# Fitting a nanobody to the helices of ribosomal protein bS20

The target, small ribosomal subunit protein bS20, poses a problem of mixed chemistry. Its helices carry many positively charged arginines alongside leucine, methionine and tyrosine, so a binder must accommodate charge and oily surface side by side.

Target sequence: MANHYSALKRARQTETRTARNRANTSRMRTQLRALRTAIAGGDAAQVKTEFSGTVSLLDKAVQKGVLHKNTASRYKARLSARVKAKTSK

Starting nanobody: QVQLQESGGGLVQAGGSLRLSCTVSGRTAIDDAIGWFRQAAGKGREFVAAMTVYFENTYHTDSVKGRFTISKDSAKNTMYLQMNSLKPEDTAVYYCAHGRIDDDNPNNLIVYNWGQGTQVTVSS

The predicted pose of the binder on its target:
């Protein structure tokens, strides 16, 4: 017998993770917009502040299990390179 | 559910260029990516390129590096695959794909759903 309990449990877990992922995605989207605005404005101090906020949200997403640690590390590394390129000098 | 609509395929001579488009609608998650696979006649689908939706990191298979460029227009919710220096070996159905980059193998996209495909034919 295909396990009806397992199928129902997976469906409920998926709905819960989807709702949690939406909230984390919305907060991250807002933060990334702030960072991109700071980069476009050329204010190195603002860029560093917004980068730090972005890293914090990535770390929290890993702690909550909605983002894999390897993925977060890759995102941080590539984002750090972009920020360094903008704030050099 | 994310929906995908491809366009831009066609017939082109070797050495030519094409730009494929994929319009993306629906809600995406923090680790989502949009990418392209291709399937030549009688073969399986192979990964071509992808871009993560929010962080905009790009990935390309080795055989297309330097020739294909993935980009996006956020205002139009559209991802593009610019294909330059096309070869007959690039002939395939190209599929837009929504998924996430494999956490342990970043040259792979784990696909949630596919577009319907667009034919690219490169003549000699």
């Amino acid at each position: 017998m295909a396990n009806h309990y397992s199928a129902l449990k997976r469906a409920r877990q998926t709905e819960t993770r989807t709702a949690r992922n939406r909230a984390n995605t919305s907060r991250m989207r807002t933060q990334l917009r702030a960072l991109r605005t700071a980069i476009a404005g050329g204010d190195a101090a603002q860029v560093k502040t917004e980068f730090s906020g972005t890293v914090s949200l990535l770390d929290k997403a890993v702690q909550k299990g909605v983002l894999h640690k390897n993925t977060a590390s890759r995102y941080k590394a590539r984002l750090s390179a972009r920020v360094k390129a903008k704030t050099s000098k | 559910q994310v929906q995908l609509q491809e366009s831009g395929g066609g017939l082109v001579q070797a050495g030519g260029s094409l730009r494929l488009s994929c319009t993306v609608s629906g809600r995406t998650a923090i680790d989502d990516a949009i990418g392209w696979f291709r399937q030549a006649a009688g073969k399986g689908r192979e990964f071509v390129a992808a871009m993560t939706v929010y962080f905009e990191n790009t990935y390309h298979t080795d055989s297309v590096k330097g020739r294909f460029t993935i980009s996006k227009d956020s205002a139009k919710n559209t991802m593009y695959l610019q294909m330059n220096s096309l070869k007959p070996e690039d002939t395939a159905v190209y599929y837009c794909a929504h998924g996430r980059i494999d956490d342990d193998n970043p040259n792979n996209l784990i696909v949630y759903n596919w577009g319907q495909g667009t034919q690219v034919t490169v003549s000699s």

Numbering runs sequentially along each chain, with no antibody scheme. All structures and outcomes here are computed predictions, and none is a laboratory measurement. Each variant mutates the reference, the best design so far, and is compared with it.

## 1. T28L and D104H

The binder's T28 (CDR1) grazes target T25, and D104 (CDR3) grazes target H68. True or false: T28L with D104H costs some binding.

Result: False; predicted binding improves, and this becomes the reference. L28 still only brushes T25, while H104 and the backbone of binder D103 gain hydrogen bonds to target N70. These may help, though the mutations' effects cannot be separated here.

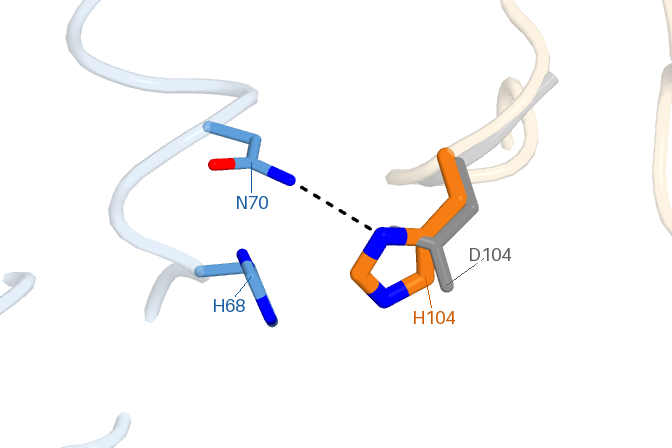
D104H near target H68 and N70, with the old binder laid onto the new pose (old side chain gray, new orange, target blue). Throughout, dashed lines are the polar contacts of just the one model drawn; the description keeps to bonds found in a majority of the models.

## 2. H104Y

Binder H104 hydrogen-bonds to target N70. Does H104Y damage the interface?

Result: No, predicted binding benefits, and Y104 is carried forward. It rests against target H68 and hydrogen-bonds to it. A ring offering both kinds of contact apparently outweighs the loss of binder E56's salt bridge to target R36.

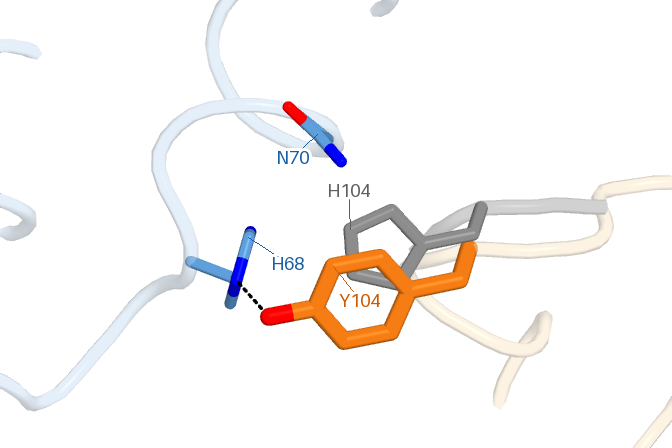
H104Y beside target H68 and N70.

## 3. T52L and D102N

Binder T52 (CDR2) lies against target Y75, and D102 (CDR3) makes a backbone hydrogen bond to target R74. Would dropping T52L with D102N from the panel mean missing a better binder?

Result: No; predicted binding falls sharply, and the nanobody cannot be placed reliably. Leucine may crowd Y75, or removing an acid may matter on this basic surface.

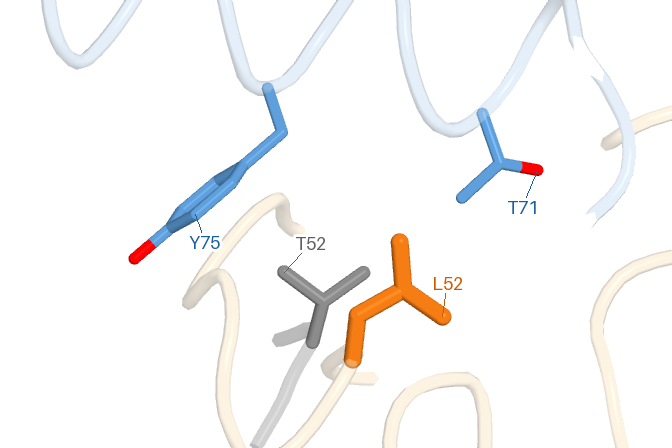
T52L near target T71 and Y75.

## 4. D103Q and P106W

In CDR3, D103 forms a salt bridge with target R17, touches H68 and hydrogen-bonds to N70, T71 and R74. Binder P106 leans on target R74. True or false: D103Q with P106W weakens binding.

Result: True; the predicted loss is large, leaving no trustworthy pose. Glutamine removes a well-connected charge and tryptophan replaces a rigid proline with bulk, so either could be responsible.

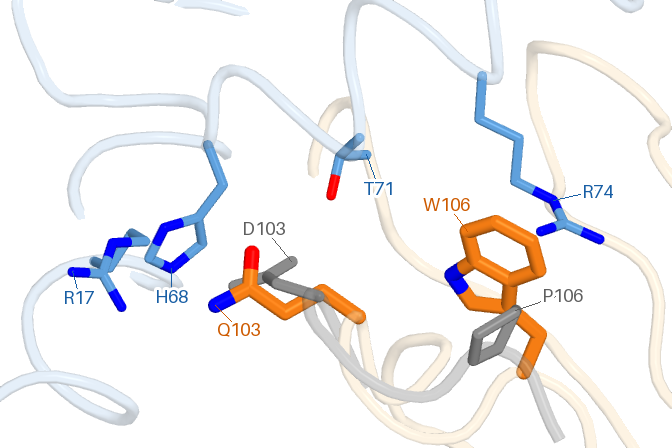
D103Q and P106W with target R17, H68, T71 and R74.

## 5. D31W and E56D

Binder D31 (CDR1) pairs with target R17 and touches L67, while E56 (CDR2) pairs with target R82. Does D31W with E56D harm the interface?

Result: Yes, predicted binding suffers badly, and the pose becomes uncertain. Tryptophan may not fit where aspartate sits, and the shorter acid at 56 may lack reach.

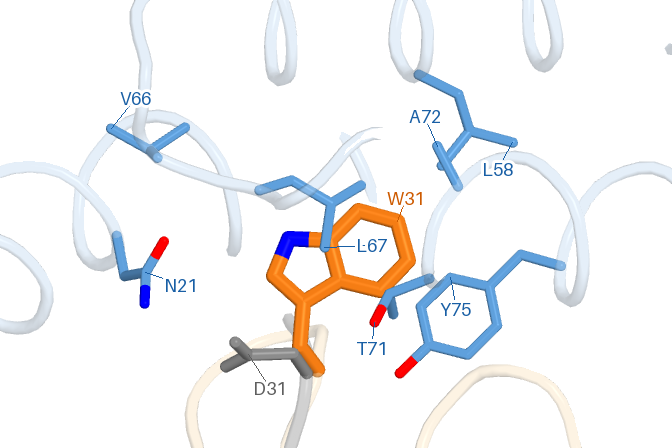
D31W near target N21, L67, T71 and Y75, with the variant laid onto the earlier design's pose.

## 6. D31E

D31E lengthens the binder acid that meets target R17 and L67. Would skipping it mean overlooking an improvement?

Result: No; predicted binding declines. E31 only skims target V66, L67, T71 and Y75, and neither it nor binder D103 keeps a salt bridge to R17. Binder A29 and I30 also lose contacts. Since the charge is unchanged, side-chain length seems to matter.

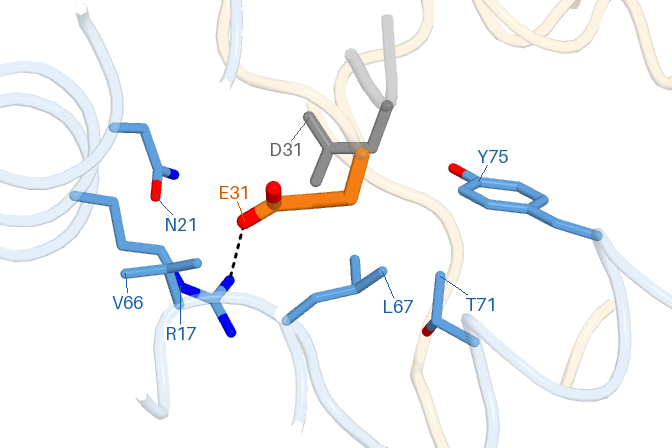
D31E among target R17, V66, L67, T71 and Y75.

## 7. N57S

Binder N57 (CDR2) hydrogen-bonds to the backbone of target R74 and nestles against Y75 and R78. True or false: N57S gives up some binding.

Result: True, binding is predicted to weaken. S57 touches and hydrogen-bonds to R78, and binder Y59 gains contact there too. Serine seems too short to keep the R74 and Y75 contacts, and it brings no charge in exchange.

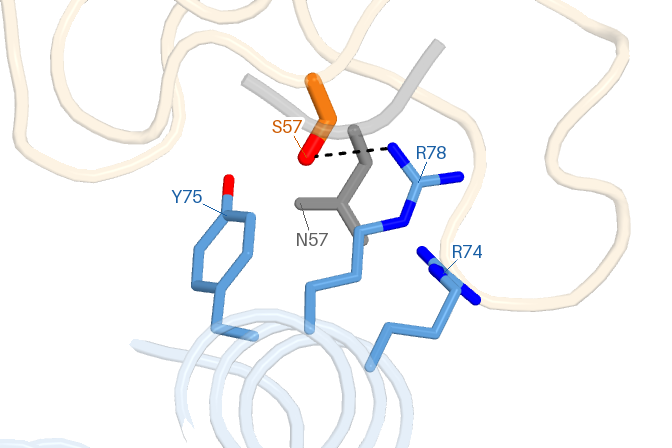
N57S with target R74, Y75 and R78.

## 8. F55V

Binder F55 (CDR2) sits among target M28, L32, L58, Y75 and L79. Does F55V hurt the interface?

Result: Yes, the predicted damage is severe. V55 touches target Y75, R78 and L79 but misses M28, L32 and L58, and binder N57 and D103 lose hydrogen bonds to target R74. Valine probably leaves this hydrophobic pocket underfilled.

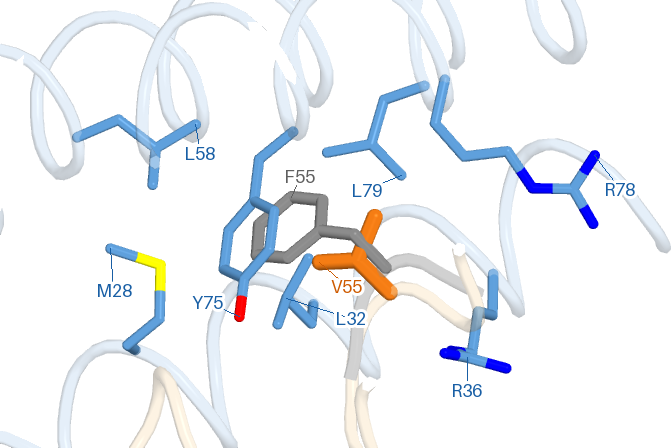
F55V among target M28, L32, L58, Y75, R78 and L79.

## 9. I30L and N57D

Binder I30 (CDR1) touches target N21 and M28, with backbone hydrogen bonds to T25 and Y75. Binder N57 meets target R74, Y75 and R78. Would leaving out I30L with N57D forfeit a better binder?

Result: Yes; predicted binding improves, and both enter the reference. L30 keeps only the M28 contact. D57 rests on R78 and forms a salt bridge with target R82, while binder T58 and Y59 also engage R78. An acid among arginines is a plausible benefit, but neither mutation is tested alone.

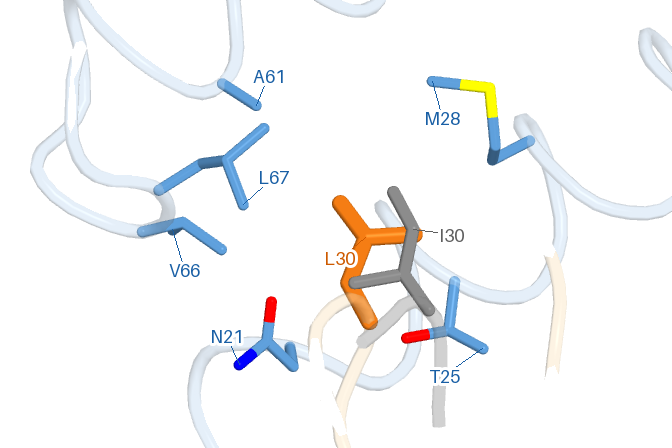
I30L near target N21, T25 and M28.

## 10. R100G

Binder R100 (CDR3) lies near target R17, positive charge beside positive charge. True or false: R100G sacrifices binding.

Result: True, and the predicted drop is steep. G100 makes no lasting target contact. Binder T58 loses its hydrogen bond to target R78, although D57 gains a salt bridge there. The contacts explain little; perhaps glycine leaves CDR3 too flexible.

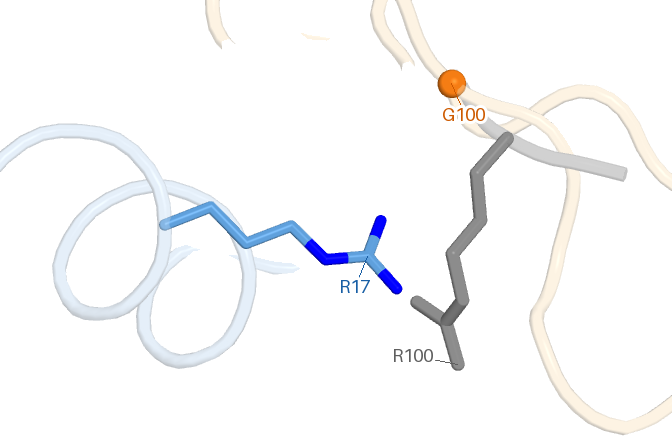
R100G near target R17.

## 11. D57N and Y104D

Binder D57 engages target R78 and R82, and Y104 holds target H68. Does D57N with Y104D undermine the interface?

Result: Yes, predicted binding is much weaker. N57 touches target R74 and hydrogen-bonds to T71 and R78, but the R82 salt bridge is gone, and D104 finds no stable partner. Both losses may contribute.

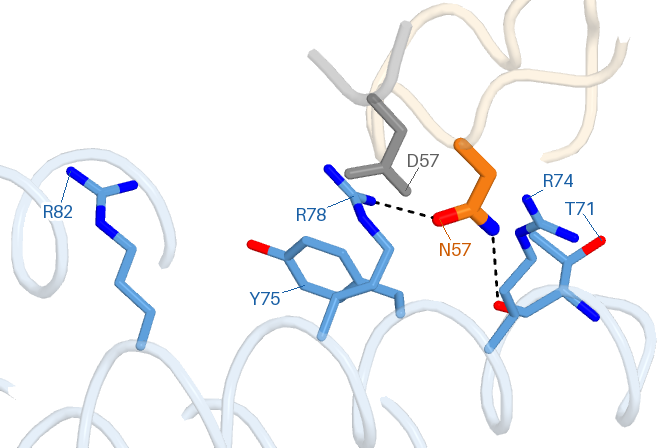
D57N with target T71, R74, R78 and R82.

## 12. L28T

Binder L28 only brushes target T25, and L28T restores the starting residue. Would passing over it mean missing a gain?

Result: Yes; it is predicted to bind better and becomes the reference. T28 also just grazes T25, so the benefit appears indirect. Binder L30 gains a backbone hydrogen bond to target Y75, Y54 hydrogen-bonds to target R29, and F55 trades target L79 for T54. In hindsight, the first variant's gain probably comes from D104H.

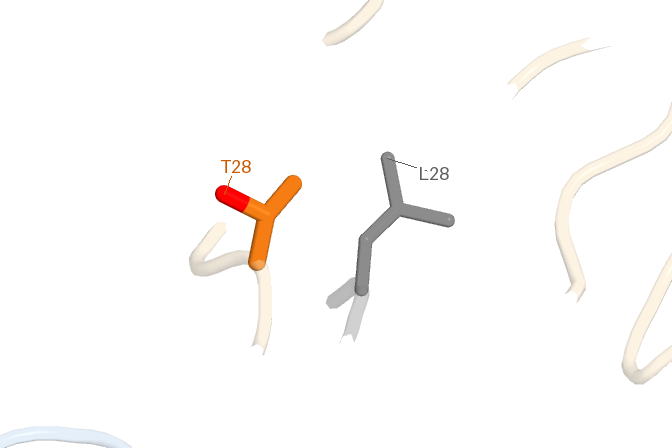
L28T, with no target residue close enough to be drawn.

## 13. D57Y and Y104N

Binder D57 still meets target R78 and R82, and Y104 meets target H68. True or false: D57Y with Y104N erodes binding.

Result: True; predicted binding drops heavily. Neither new residue holds a contact, and the nanobody shifts, with its T52 leaving target Y75 and its D103 leaving target H68 and N70. Removing the acid and the ring together may loosen both loops.

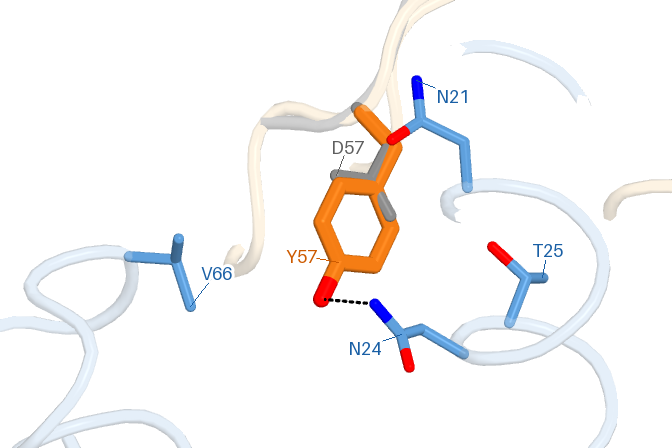
D57Y with target N21, N24, T25 and V66, the old binder laid onto the new pose.

## 14. D31I and Y112R

Binder D31 touches target L67, while Y112 (CDR3) has no consistent target contact. Does D31I with Y112R disrupt the interface?

Result: Yes, predicted binding deteriorates greatly, with no dependable pose. Isoleucine may fit poorly at 31, and both mutations make the binder more positive against a basic target. Their shares are unknown.

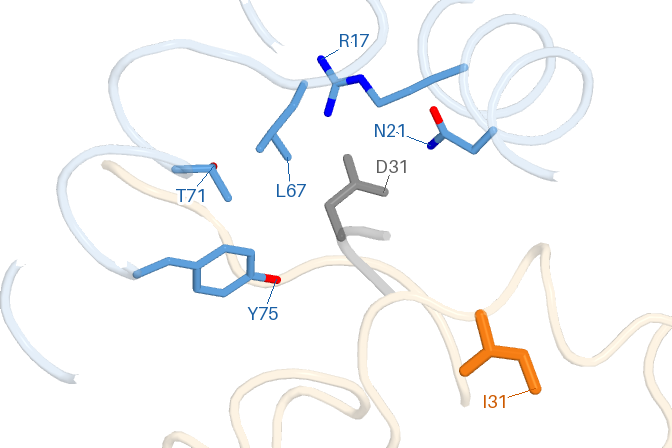
D31I near target R17, L67, T71 and Y75, with the variant laid onto the earlier design's pose.

## 15. T52I

Binder T52 rests on target Y75. Would omitting T52I mean losing a stronger binder?

Result: No; it is predicted to bind far more weakly. I52 still touches Y75, but binder L30 loses its hydrogen bond to that tyrosine, and F55 swaps target T54 for L79. As with leucine earlier, extra bulk or the missing hydroxyl may disturb a close fit.

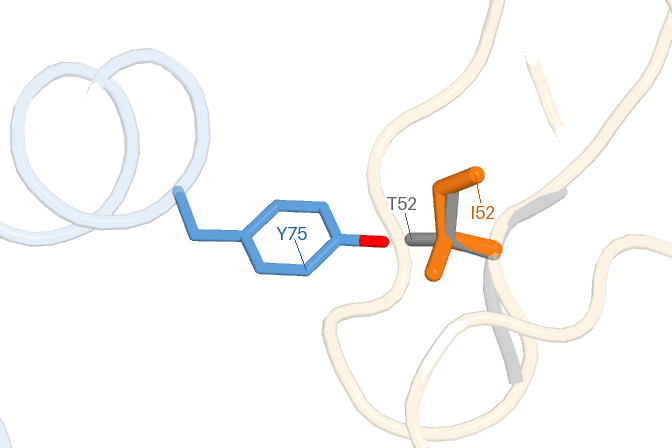
T52I against target Y75.

## 16. F55I and N108Y

Binder F55 contacts target M28, L32, T54, L58 and Y75, whereas N108 (CDR3) has no regular partner. True or false: F55I with N108Y reduces binding.

Result: True, predicted binding slips. The pose moves, Y108 reaches target H4, and I55 touches target L32, Y75 and L79, with a backbone hydrogen bond to R82. Losing M28, T54 and L58 again suggests an underfilled pocket, though N108Y may share the blame.

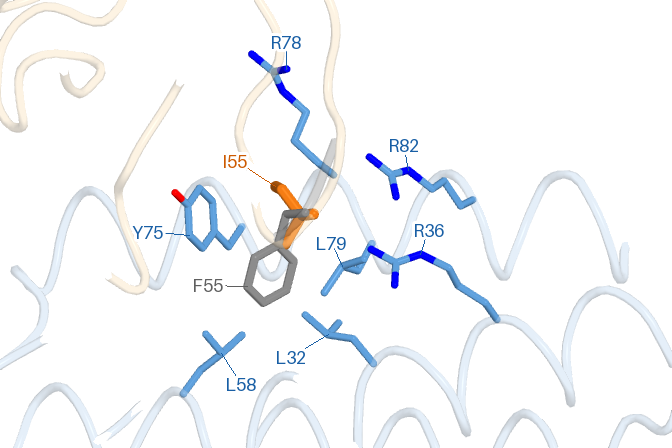
F55I among target L32, L58, Y75, L79 and R82.

## 17. R27Q and F55V

Binder R27 (CDR1) lies against the like-charged target R22, and F55 occupies the pocket lined by target M28, L32 and L58. Does R27Q with F55V impair the interface?

Result: Yes, binding is expected to suffer. Q27 hydrogen-bonds to R22, but V55 leaves those pocket residues, touching target Y75 and L79 instead. The drop is milder than with F55V alone, yet the reference differs, so R27Q cannot be credited.

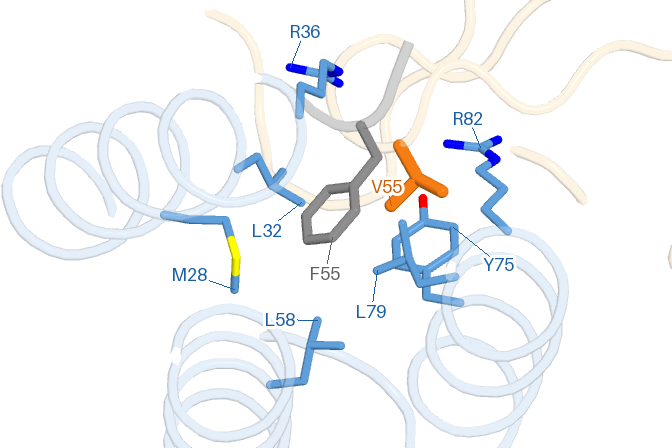
F55V with target M28, L32, L58, Y75, L79 and R82.

## What this target wants

The best design is variant 12, carrying I30L, N57D and D104Y. It has a confidently modelled interface and is predicted to bind far better than the starting nanobody.

Final sequence: QVQLQESGGGLVQAGGSLRLSCTVSGRTALDDAIGWFRQAAGKGREFVAAMTVYFEDTYHTDSVKGRFTISKDSAKNTMYLQMNSLKPEDTAVYYCAHGRIDDYNPNNLIVYNWGQGTQVTVSS

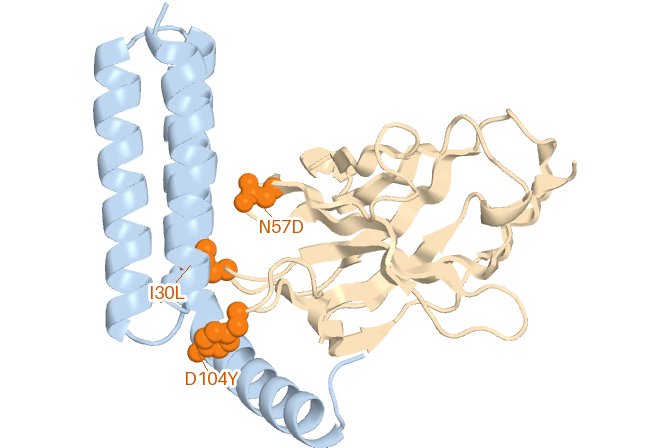
The final complex, with the target pale blue, the binder pale orange and side chains that differ from the start as orange spheres.

The predictions favor a large aromatic at binder position 55, filling the pocket of target M28, L32, L58 and Y75, with a small threonine at 52 beside Y75. They favor tyrosine at 104 against target H68, and a short aspartate at 31 by target L67.

Around this core, the favored design meets arginines with acids: binder E56 with target R36, and D57 with target R82. Binder L30 touches target M28, Y54 engages target R29, D103 hydrogen-bonds to target N70 and T71, and P106 rests on target R74. Support for these residues comes from contacts or paired mutations only.

The predictions argue against shrinking binder position 55, enlarging 31 or 52, and placing leucine at 28 or serine at 57. They also disfavor glycine at 100, even though it removes an apparent charge repulsion.